# Nanobody mutations against a BamD-like protein

The target is a bacterial protein containing an outer membrane lipoprotein BamD-like domain, and the sequence here may be only part of it.

Target sequence: MFQNHIMISALVAFAVITDSVTSQNRIEAAESELVAAKQGYLDAIKNKSDLEAAAFKYAEVVMTSPVLAPMEKYPLALALYRQTLAINPDHKQAKDQSQLIIDIYAGLGKEPTDFDLSKIK

Starting nanobody (VHH) sequence: QVQLVESGGGLVRTGGSLRLSCAASGSDVDIVAAKWYRQAPGLQREWIATIRHDGSTSYASSVEGRFTGSRENEETVYLYLNNLEPEDTAVYYCEVLLWSTLKTYWGQGTQVTVSS

In silico complex, binder last:
């Protein structure tokens, strides 16, 4: 009788602990992905290497990150997409994503916030 | 602090050639990419060429095969205009992205006039 309640309580506690660990792992992976993409961007600047690819990759990681709020991510991503377009005006995805962000701000009755990419450290 | 100067414009006959120059001056003016634009009176500014730090280039269809961009050094790019036509008459502008600032800079433009 008490063993059935103990077993049920242990299964519920195990499920809660497992869910918490799974959620923490997803957050840590998302934070790691942001750090890696940022470092790839900084390395491209330091080495004067493929900045177009690094800026685009960083923008994509920022836009899809679950650990950044929308108003936190949009100024950075827009600046990175615009930098991608400054190097490659024919970059279709950067063009489409820039317009998406602009449209989101327009729907909110706001102007996009400027972001100074030279401040990233 | 950063100054960008276009030069090399002038008057030329149909079928003629010109070399435009875009030179950045100031501290640490190494170019990520340079873009050439042109604007005829009463028209919108038109992108025509991009020259990147690795020497790769892209052209608008209106000038491809006639215009050639090249990078001279870290701070200077050229645009060679060949087989010029009267419709190429415009002010030509250079826009550069710099490694040091990650910002773009414009020149004042250089006039190209193509006579019949």
């Amino acid at each position: 009788m008490f063993q059935n309640h103990i077993m049920i309580s242990a299964l519920v506690a195990f499920a809660v602990i497992t869910d918490s660990v799974t959620s923490q792992n997803r957050i840590e992976a998302a934070e790691s992905e942001l750090v890696a993409a940022k470092q790839g961007y900084l390395d491209a600047i330091k080495n004067k290497s493929d900045l177009e690819a690094a800026a685009f990759k960083y923008a994509e990681v920022v836009m899809t990150s679950p650990v950044l709020a929308p108003m936190e991510k949009y100024p950075l991503a827009l600046a990175l997409y615009r930098q991608t377009l400054a190097i490659n005006p024919d970059h279709k995805q950067a063009k489409d994503q820039s317009q998406l962000i602009i449209d989101i701000y327009a729907g909110l009755g706001k102007e996009p916030t400027d972001f100074d990419l030279s401040k990233i450290k | 602090q950063v100054q960008l100067v276009e030069s090399g414009g002038g008057l030329v006959r149909t079928g003629g050639s010109l070399r435009l120059s875009c030179a950045a001056s100031g501290s640490d003016v190494d170019i990520v990419a340079a873009k050439w634009y042109r604007q005829a009176p009463g028209l919108q500014r038109e992108w025509i060429a991009t020259i990147r730090h690795d020497g790769s280039t892209s052209y608008a269809s209106s000038v491809e095969g006639r215009f050639t961009g090249s990078r001279e050094n870290e701070e200077t790019v050229y645009l060679y205009l060949n087989n010029l036509e009267p419709e190429d008459t415009a002010v030509y502008y250079c826009e550069v992205l710099l490694w040091s600032t990650l910002k773009t800079y414009w020149g004042q433009g250089t006039q190209v006039t193509v006579s019949s």

The site spans two stretches of the target. One has helical Ala44, Ile45, Leu51 and Glu52 around a loop of Lys48, Ser49 and Asp50. The other has helical Gln83, Ala86 and Ile87, followed by loop residues Asn88, Pro89 and Asp90.

All structures and binding outcomes here are computed, not measured. Numbering runs sequentially along each chain. Mutations are always in the binder, and each mutant is compared with the parent sequence, the best design so far.

## Arg52 to Leu, Trp99 to Gln

The predicted binding call for Arg52 to Leu with Trp99 to Gln is a large loss. In the parent, Arg52 in CDR2 hydrogen-bonds to the backbone of target Ile87, while Trp99 in CDR3 covers target Ile45, Lys48, Ser49 and Leu51. The mutant cannot be placed reliably, and either change could be responsible.

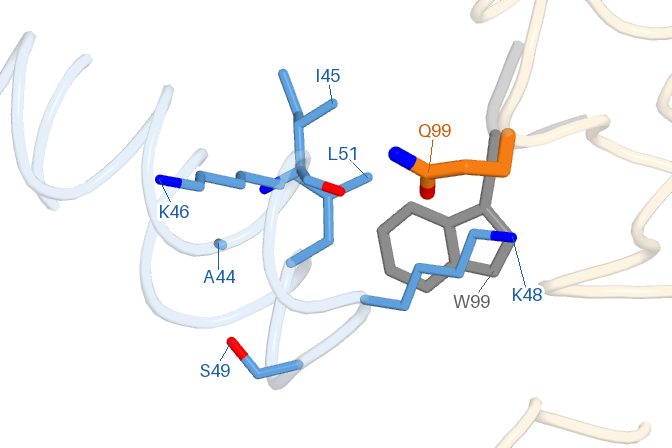
Trp99 to Gln on the parent's pose, with the old side chain gray, the new one orange and target residues, including Lys48 and Leu51, blue. Dashes in these pictures mark polar contacts in a single prediction; only those that persist from model to model count as bonds in the text.

## Val32 to Met

With Val32 to Met, interaction is predicted to be disfavoured. Both CDR1 side chains rest against target Leu51 and Ile87, and binder Lys35 even gains a hydrogen bond to target Ala86, so the contacts do not explain the loss.

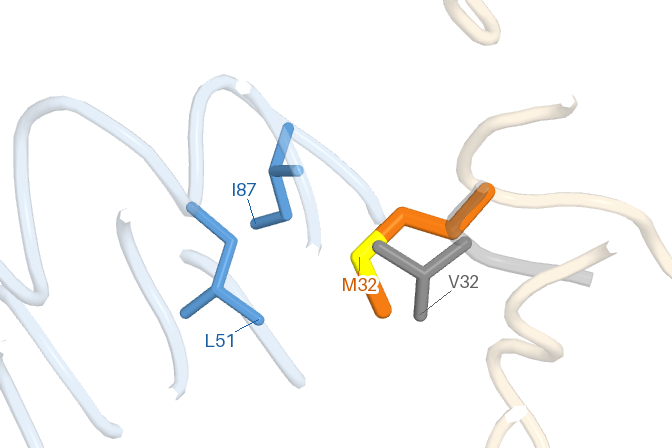
Val32 to Met beside target Leu51 and Ile87.

## Asp30 to Lys, Lys35 to Tyr, Leu97 to Val

Together, Asp30 to Lys, Lys35 to Tyr and Leu97 to Val are a major setback for predicted binding. No dependable complex emerges. Asp30 in CDR1 forms a salt bridge with target Lys48, so reversing its charge may cause repulsion. The other mutations alter side chains facing target Ala86 and Ile87.

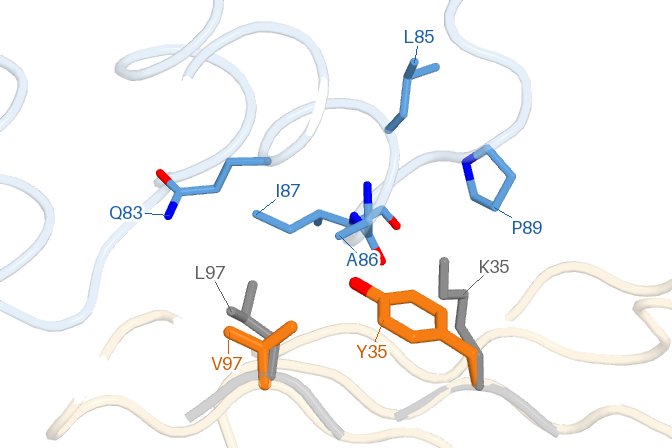
Lys35 to Tyr and Leu97 to Val on the parent's pose, near target Ala86 and Ile87.

## Trp99 to Leu, Lys103 to Arg

Owing to Trp99 to Leu and Lys103 to Arg, the modelled complex weakens sharply. Its geometry becomes uncertain. Lys103 only grazes target Asp116 in the parent, so losing the broad tryptophan ring is the likelier cause, though it is not isolated.

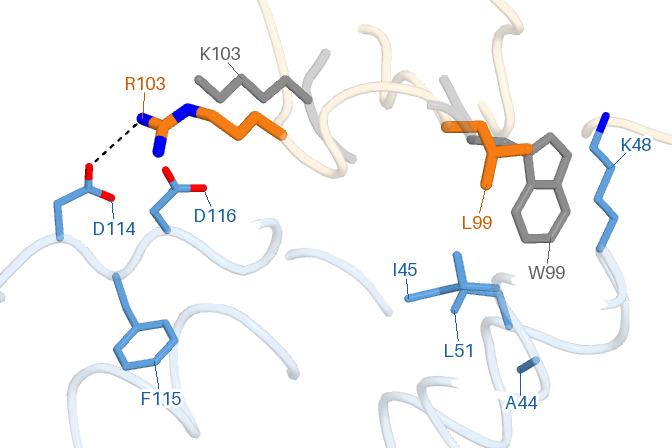
Trp99 to Leu and Lys103 to Arg, with target Lys48, Leu51 and Asp116.

## Arg52 to Ser, Trp99 to Asp

The computed call for Arg52 to Ser with Trp99 to Asp is a heavy loss. The mutant has no settled placement. Short polar side chains probably cannot replace arginine's reach to target Ile87 or tryptophan's cover of target Leu51.

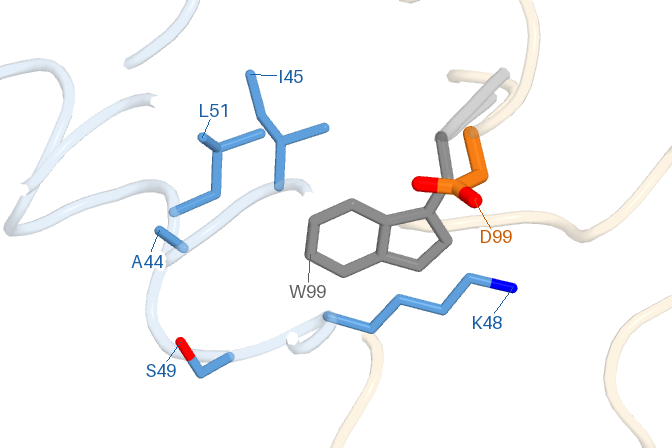
Trp99 to Asp on the parent's pose, near target Lys48 and Leu51.

## Asp30 to Tyr, Leu102 to Glu

With Asp30 to Tyr and Leu102 to Glu, binding is expected to be strongly disfavoured. The mutations remove the charge partner of target Lys48 and put an acid where CDR3 meets target Ile45 and Leu117. Both could hurt, but no trustworthy structure shows how.

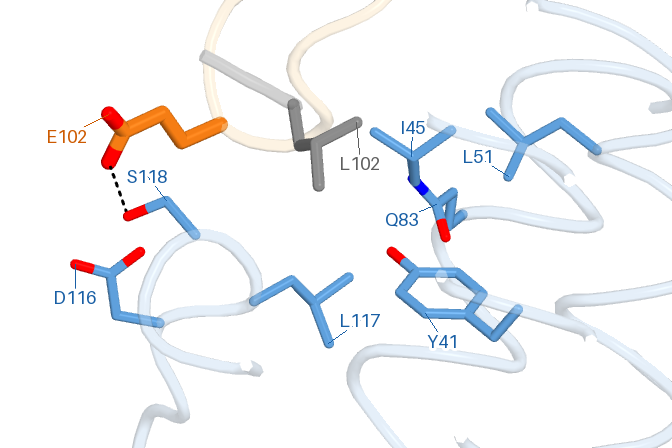
Leu102 to Glu, with target Ile45 and Leu117.

## Val32 to Leu, Ser100 to Asp, Thr104 to Gln

Introduced together, Val32 to Leu, Ser100 to Asp and Thr104 to Gln improve predicted binding, and all are carried forward. Leu32 keeps contact with target Ile87 but not Leu51. In CDR3, Asp100 and Gln104 brush target Lys48 and Ala86 respectively, where their predecessors make no steady contact.

Elsewhere, binder Lys35 and Thr50 gain hydrogen bonds to the target backbone at Ala86 and Ile87, and framework Trp47 reaches target Asp90. Binder Arg52 loses its backbone bond and Trp99 leaves target Ile45. No single mutation can take the credit.

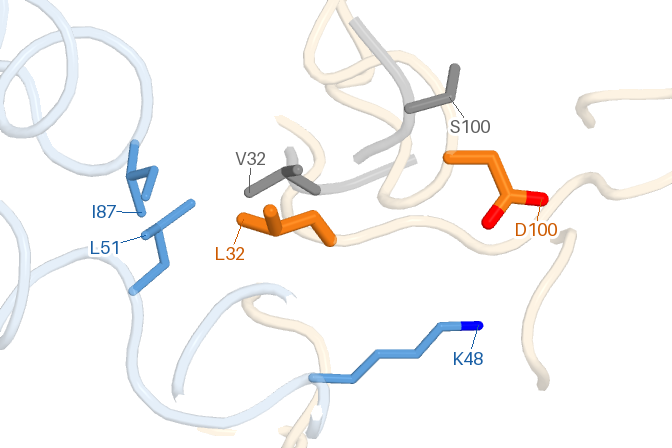
Val32 to Leu and Ser100 to Asp, with target Lys48, Leu51 and Ile87.

## Lys35 to Val

Owing to Lys35 to Val, the modelled complex strengthens, and this mutant becomes the parent sequence. Lysine at this CDR1 position hydrogen-bonds to target Ala86 and lies against it and Pro89. Valine instead nestles against target Ile87 and Pro89, while binder Leu97 shifts from target Ile87 to Ala86. Compact nonpolar packing seems worth more here than the hydrogen bond.

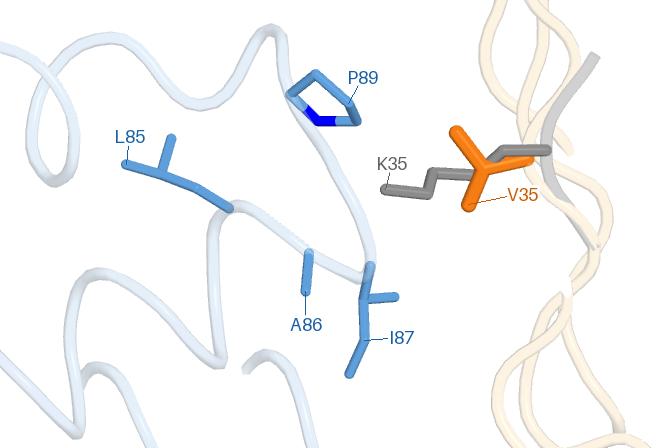
Lys35 to Val beside target Ala86, Ile87 and Pro89.

## Tyr59 to Phe

The predicted call for Tyr59 to Phe is essentially no change. Neither ring at this CDR2 position steadily touches the target, and tyrosine stays.

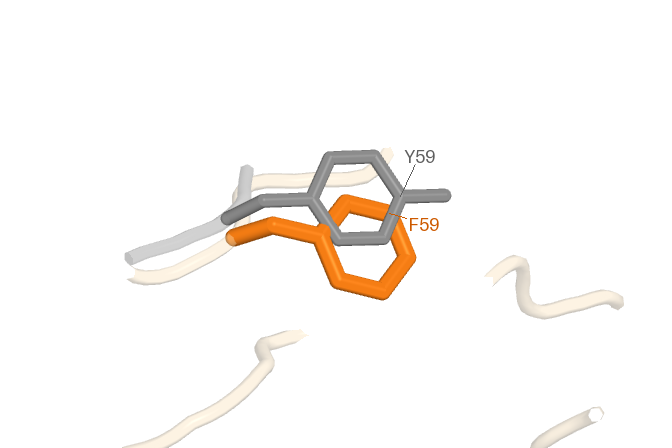
Tyr59 to Phe, with no target residue close enough to draw.

## Val35 to Ala

With Val35 to Ala, interaction is predicted to be disfavoured. Alanine loses the contacts with target Ile87 and Pro89, apparently because it is too short. Binder Thr50 also loses its hydrogen bond, and binder Arg52 trades the parent's salt bridge with target Glu52 for contacts with target Ile87.

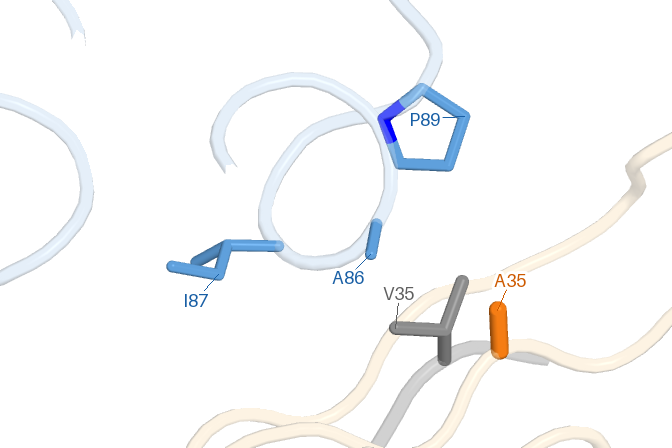
Val35 to Ala near target Ile87 and Pro89.

## Asp30 to Tyr, Thr50 to Ser

In this binder, Asp30 to Tyr with Thr50 to Ser is a setback for predicted binding. Ser50 in CDR2 preserves the hydrogen bond to target Ile87. Tyr30 lies against target Lys48 but cannot form the salt bridge, which may account for the loss.

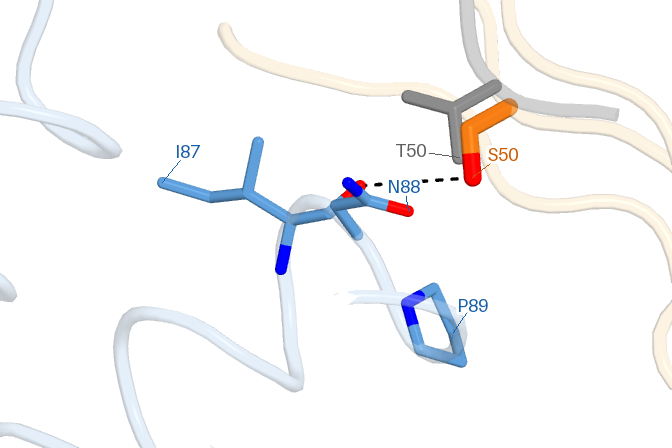
Thr50 to Ser beside target Ile87, Asn88 and Pro89.

## His53 to Phe, Leu97 to Ile, Leu102 to Phe

Owing to His53 to Phe, Leu97 to Ile and Leu102 to Phe, the modelled complex weakens greatly. Yet each packs more widely: Phe53 against target Lys48 through Asp50, Ile97 adding target Ile87, and Phe102 adding target Leu51. The extra bulk may fit poorly, and Phe53 in CDR2 forfeits histidine's hydrogen bonds to the backbone of target Lys48 and Ser49.

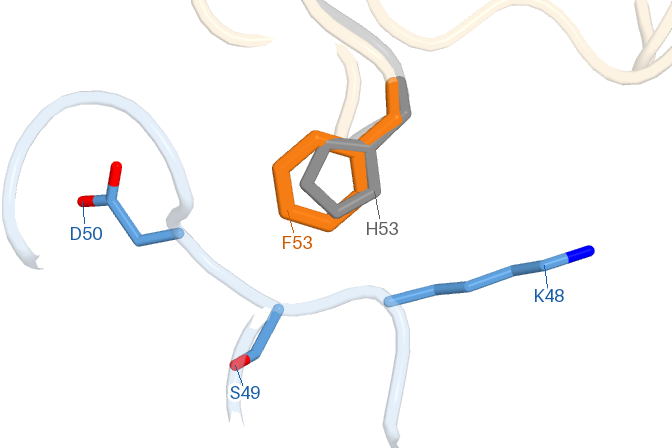
His53 to Phe beside target Lys48, Ser49 and Asp50.

## His53 to Ser, Leu97 to Met

The computed call for His53 to Ser with Leu97 to Met is a gain, and both enter the parent sequence. Ser53 only skims target Lys48, so histidine's hydrogen bonds appear dispensable. Met97 meets target Ile87 in place of Ala86, and its flexibility may suit that surface, although the two effects cannot be separated.

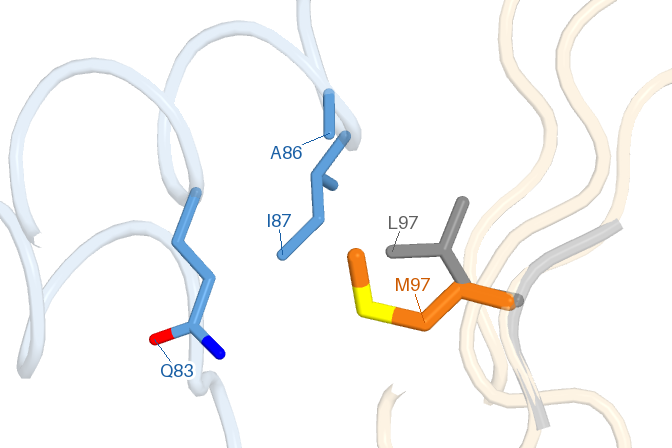
Leu97 to Met near target Gln83, Ala86 and Ile87.

## Val29 to Thr, Met97 to Leu, Trp99 to Phe

With Val29 to Thr, Met97 to Leu and Trp99 to Phe, binding is expected to be heavily disfavoured. Binder position 29 makes no steady contact either way, and Leu97 still meets target Ile87. Phe99 retains target Lys48 but loses Ser49 and Leu51, suggesting that a smaller aromatic ring cannot span this patch.

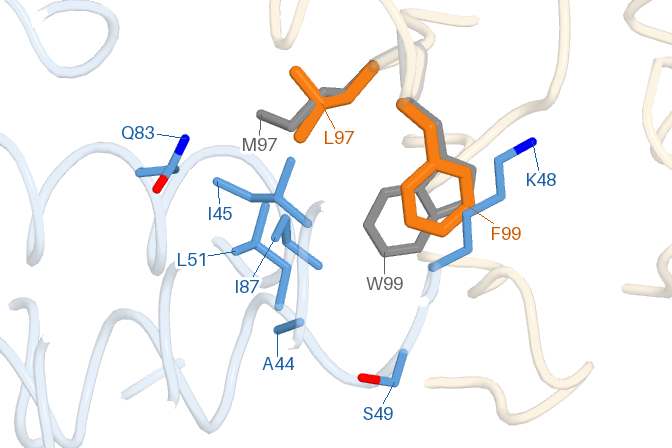
Trp99 to Phe and Met97 to Leu, with target Lys48, Leu51 and Ile87.

## Val35 to Lys, Gln104 to Arg

Together, Val35 to Lys and Gln104 to Arg are a severe setback for predicted binding. Lys35 regains its bond to target Ala86 but gives up Ile87, reversing an earlier favourable exchange. Arg104 hardly touches target Ala86, against which Gln104 packs in the parent.

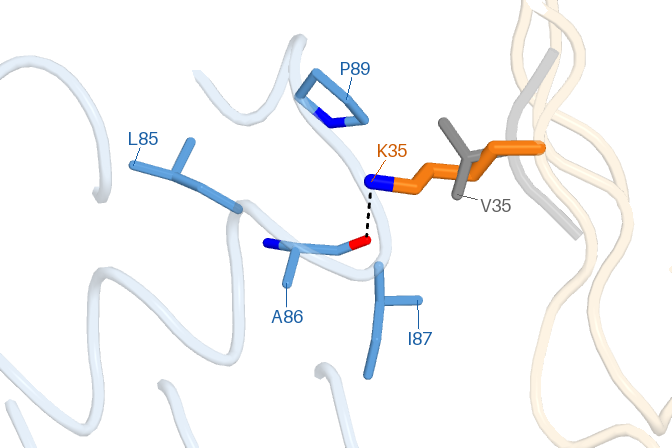
Val35 to Lys beside target Ala86, Ile87 and Pro89.

## Asp30 to Pro, Arg52 to Met, Leu102 to Ile

Owing to Asp30 to Pro, Arg52 to Met and Leu102 to Ile, the modelled complex weakens drastically. No clear binding mode remains. Removing the salt bridges to target Lys48 and Glu52 is a plausible cause, though altered branching beside target Ile45 may contribute.

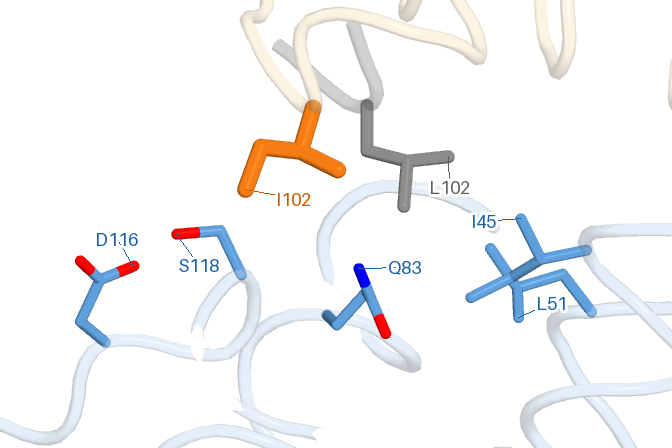
Leu102 to Ile on the parent's pose, near target Ile45 and Leu51.

## Ala33 to Ile, Thr50 to Met, Trp99 to Gln

The predicted call for Ala33 to Ile, Thr50 to Met and Trp99 to Gln is a large loss. The binder sits differently: Ile33 meets target Ile104, Met50 meets target Leu100, Asp103 and Ile104, and Gln99 has no steady partner. Ala33 and Thr50 both touch target Ile87 in the parent, so crowding there, the missing tryptophan or both may displace it.

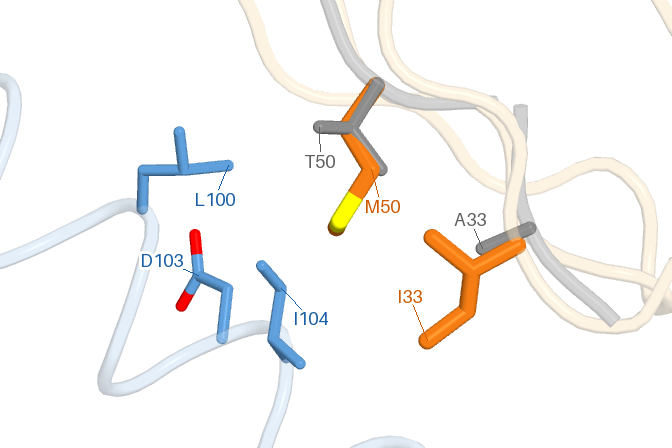
Thr50 to Met and Ala33 to Ile, with the parent laid onto the new pose beside target Leu100, Asp103 and Ile104.

## The final design

The best design is the His53 to Ser, Leu97 to Met mutant, which also carries Leu32, Val35, Asp100 and Gln104. It is predicted to bind far better than the starting nanobody.

Final sequence: QVQLVESGGGLVRTGGSLRLSCAASGSDVDILAAVWYRQAPGLQREWIATIRSDGSTSYASSVEGRFTGSRENEETVYLYLNNLEPEDTAVYYCEVMLWDTLKQYWGQGTQVTVSS

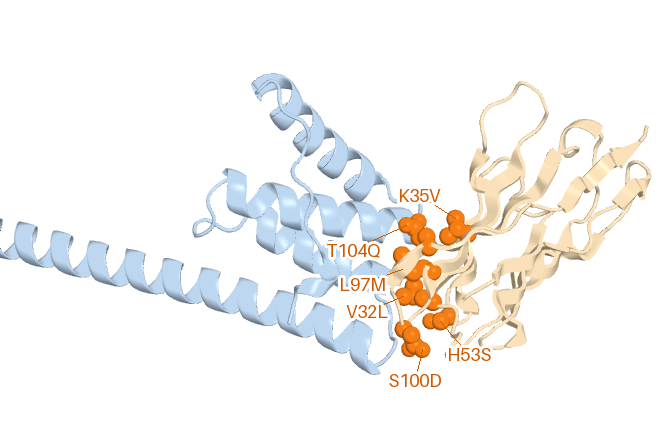
The final complex, with the target pale blue, the binder pale orange and side chains that differ from the start as orange spheres.

## What the target wants

The predictions favour a nonpolar surround for target Ile87, built from binder Leu32, Ala33, Val35 and Met97, with Thr50 bonding to its backbone. Position 35 has the cleanest evidence, as valine outperforms both lysine and alanine. Framework Tyr37 and Trp47 cover target Pro89, and binder Gln104 rests on target Ala86.

On the other stretch, they favour broad Trp99 over target Lys48, Ser49 and Leu51, aliphatic Leu102 against target Ile45, and a small residue at binder position 53. Acidic Asp30 and basic Arg52 pair with target Lys48 and Glu52 respectively.

The predictions argue against methionine at binder position 32 and, from combined mutations only, against replacing Trp99, removing either salt-bridging side chain, or adding bulk at positions 33, 50 and 53.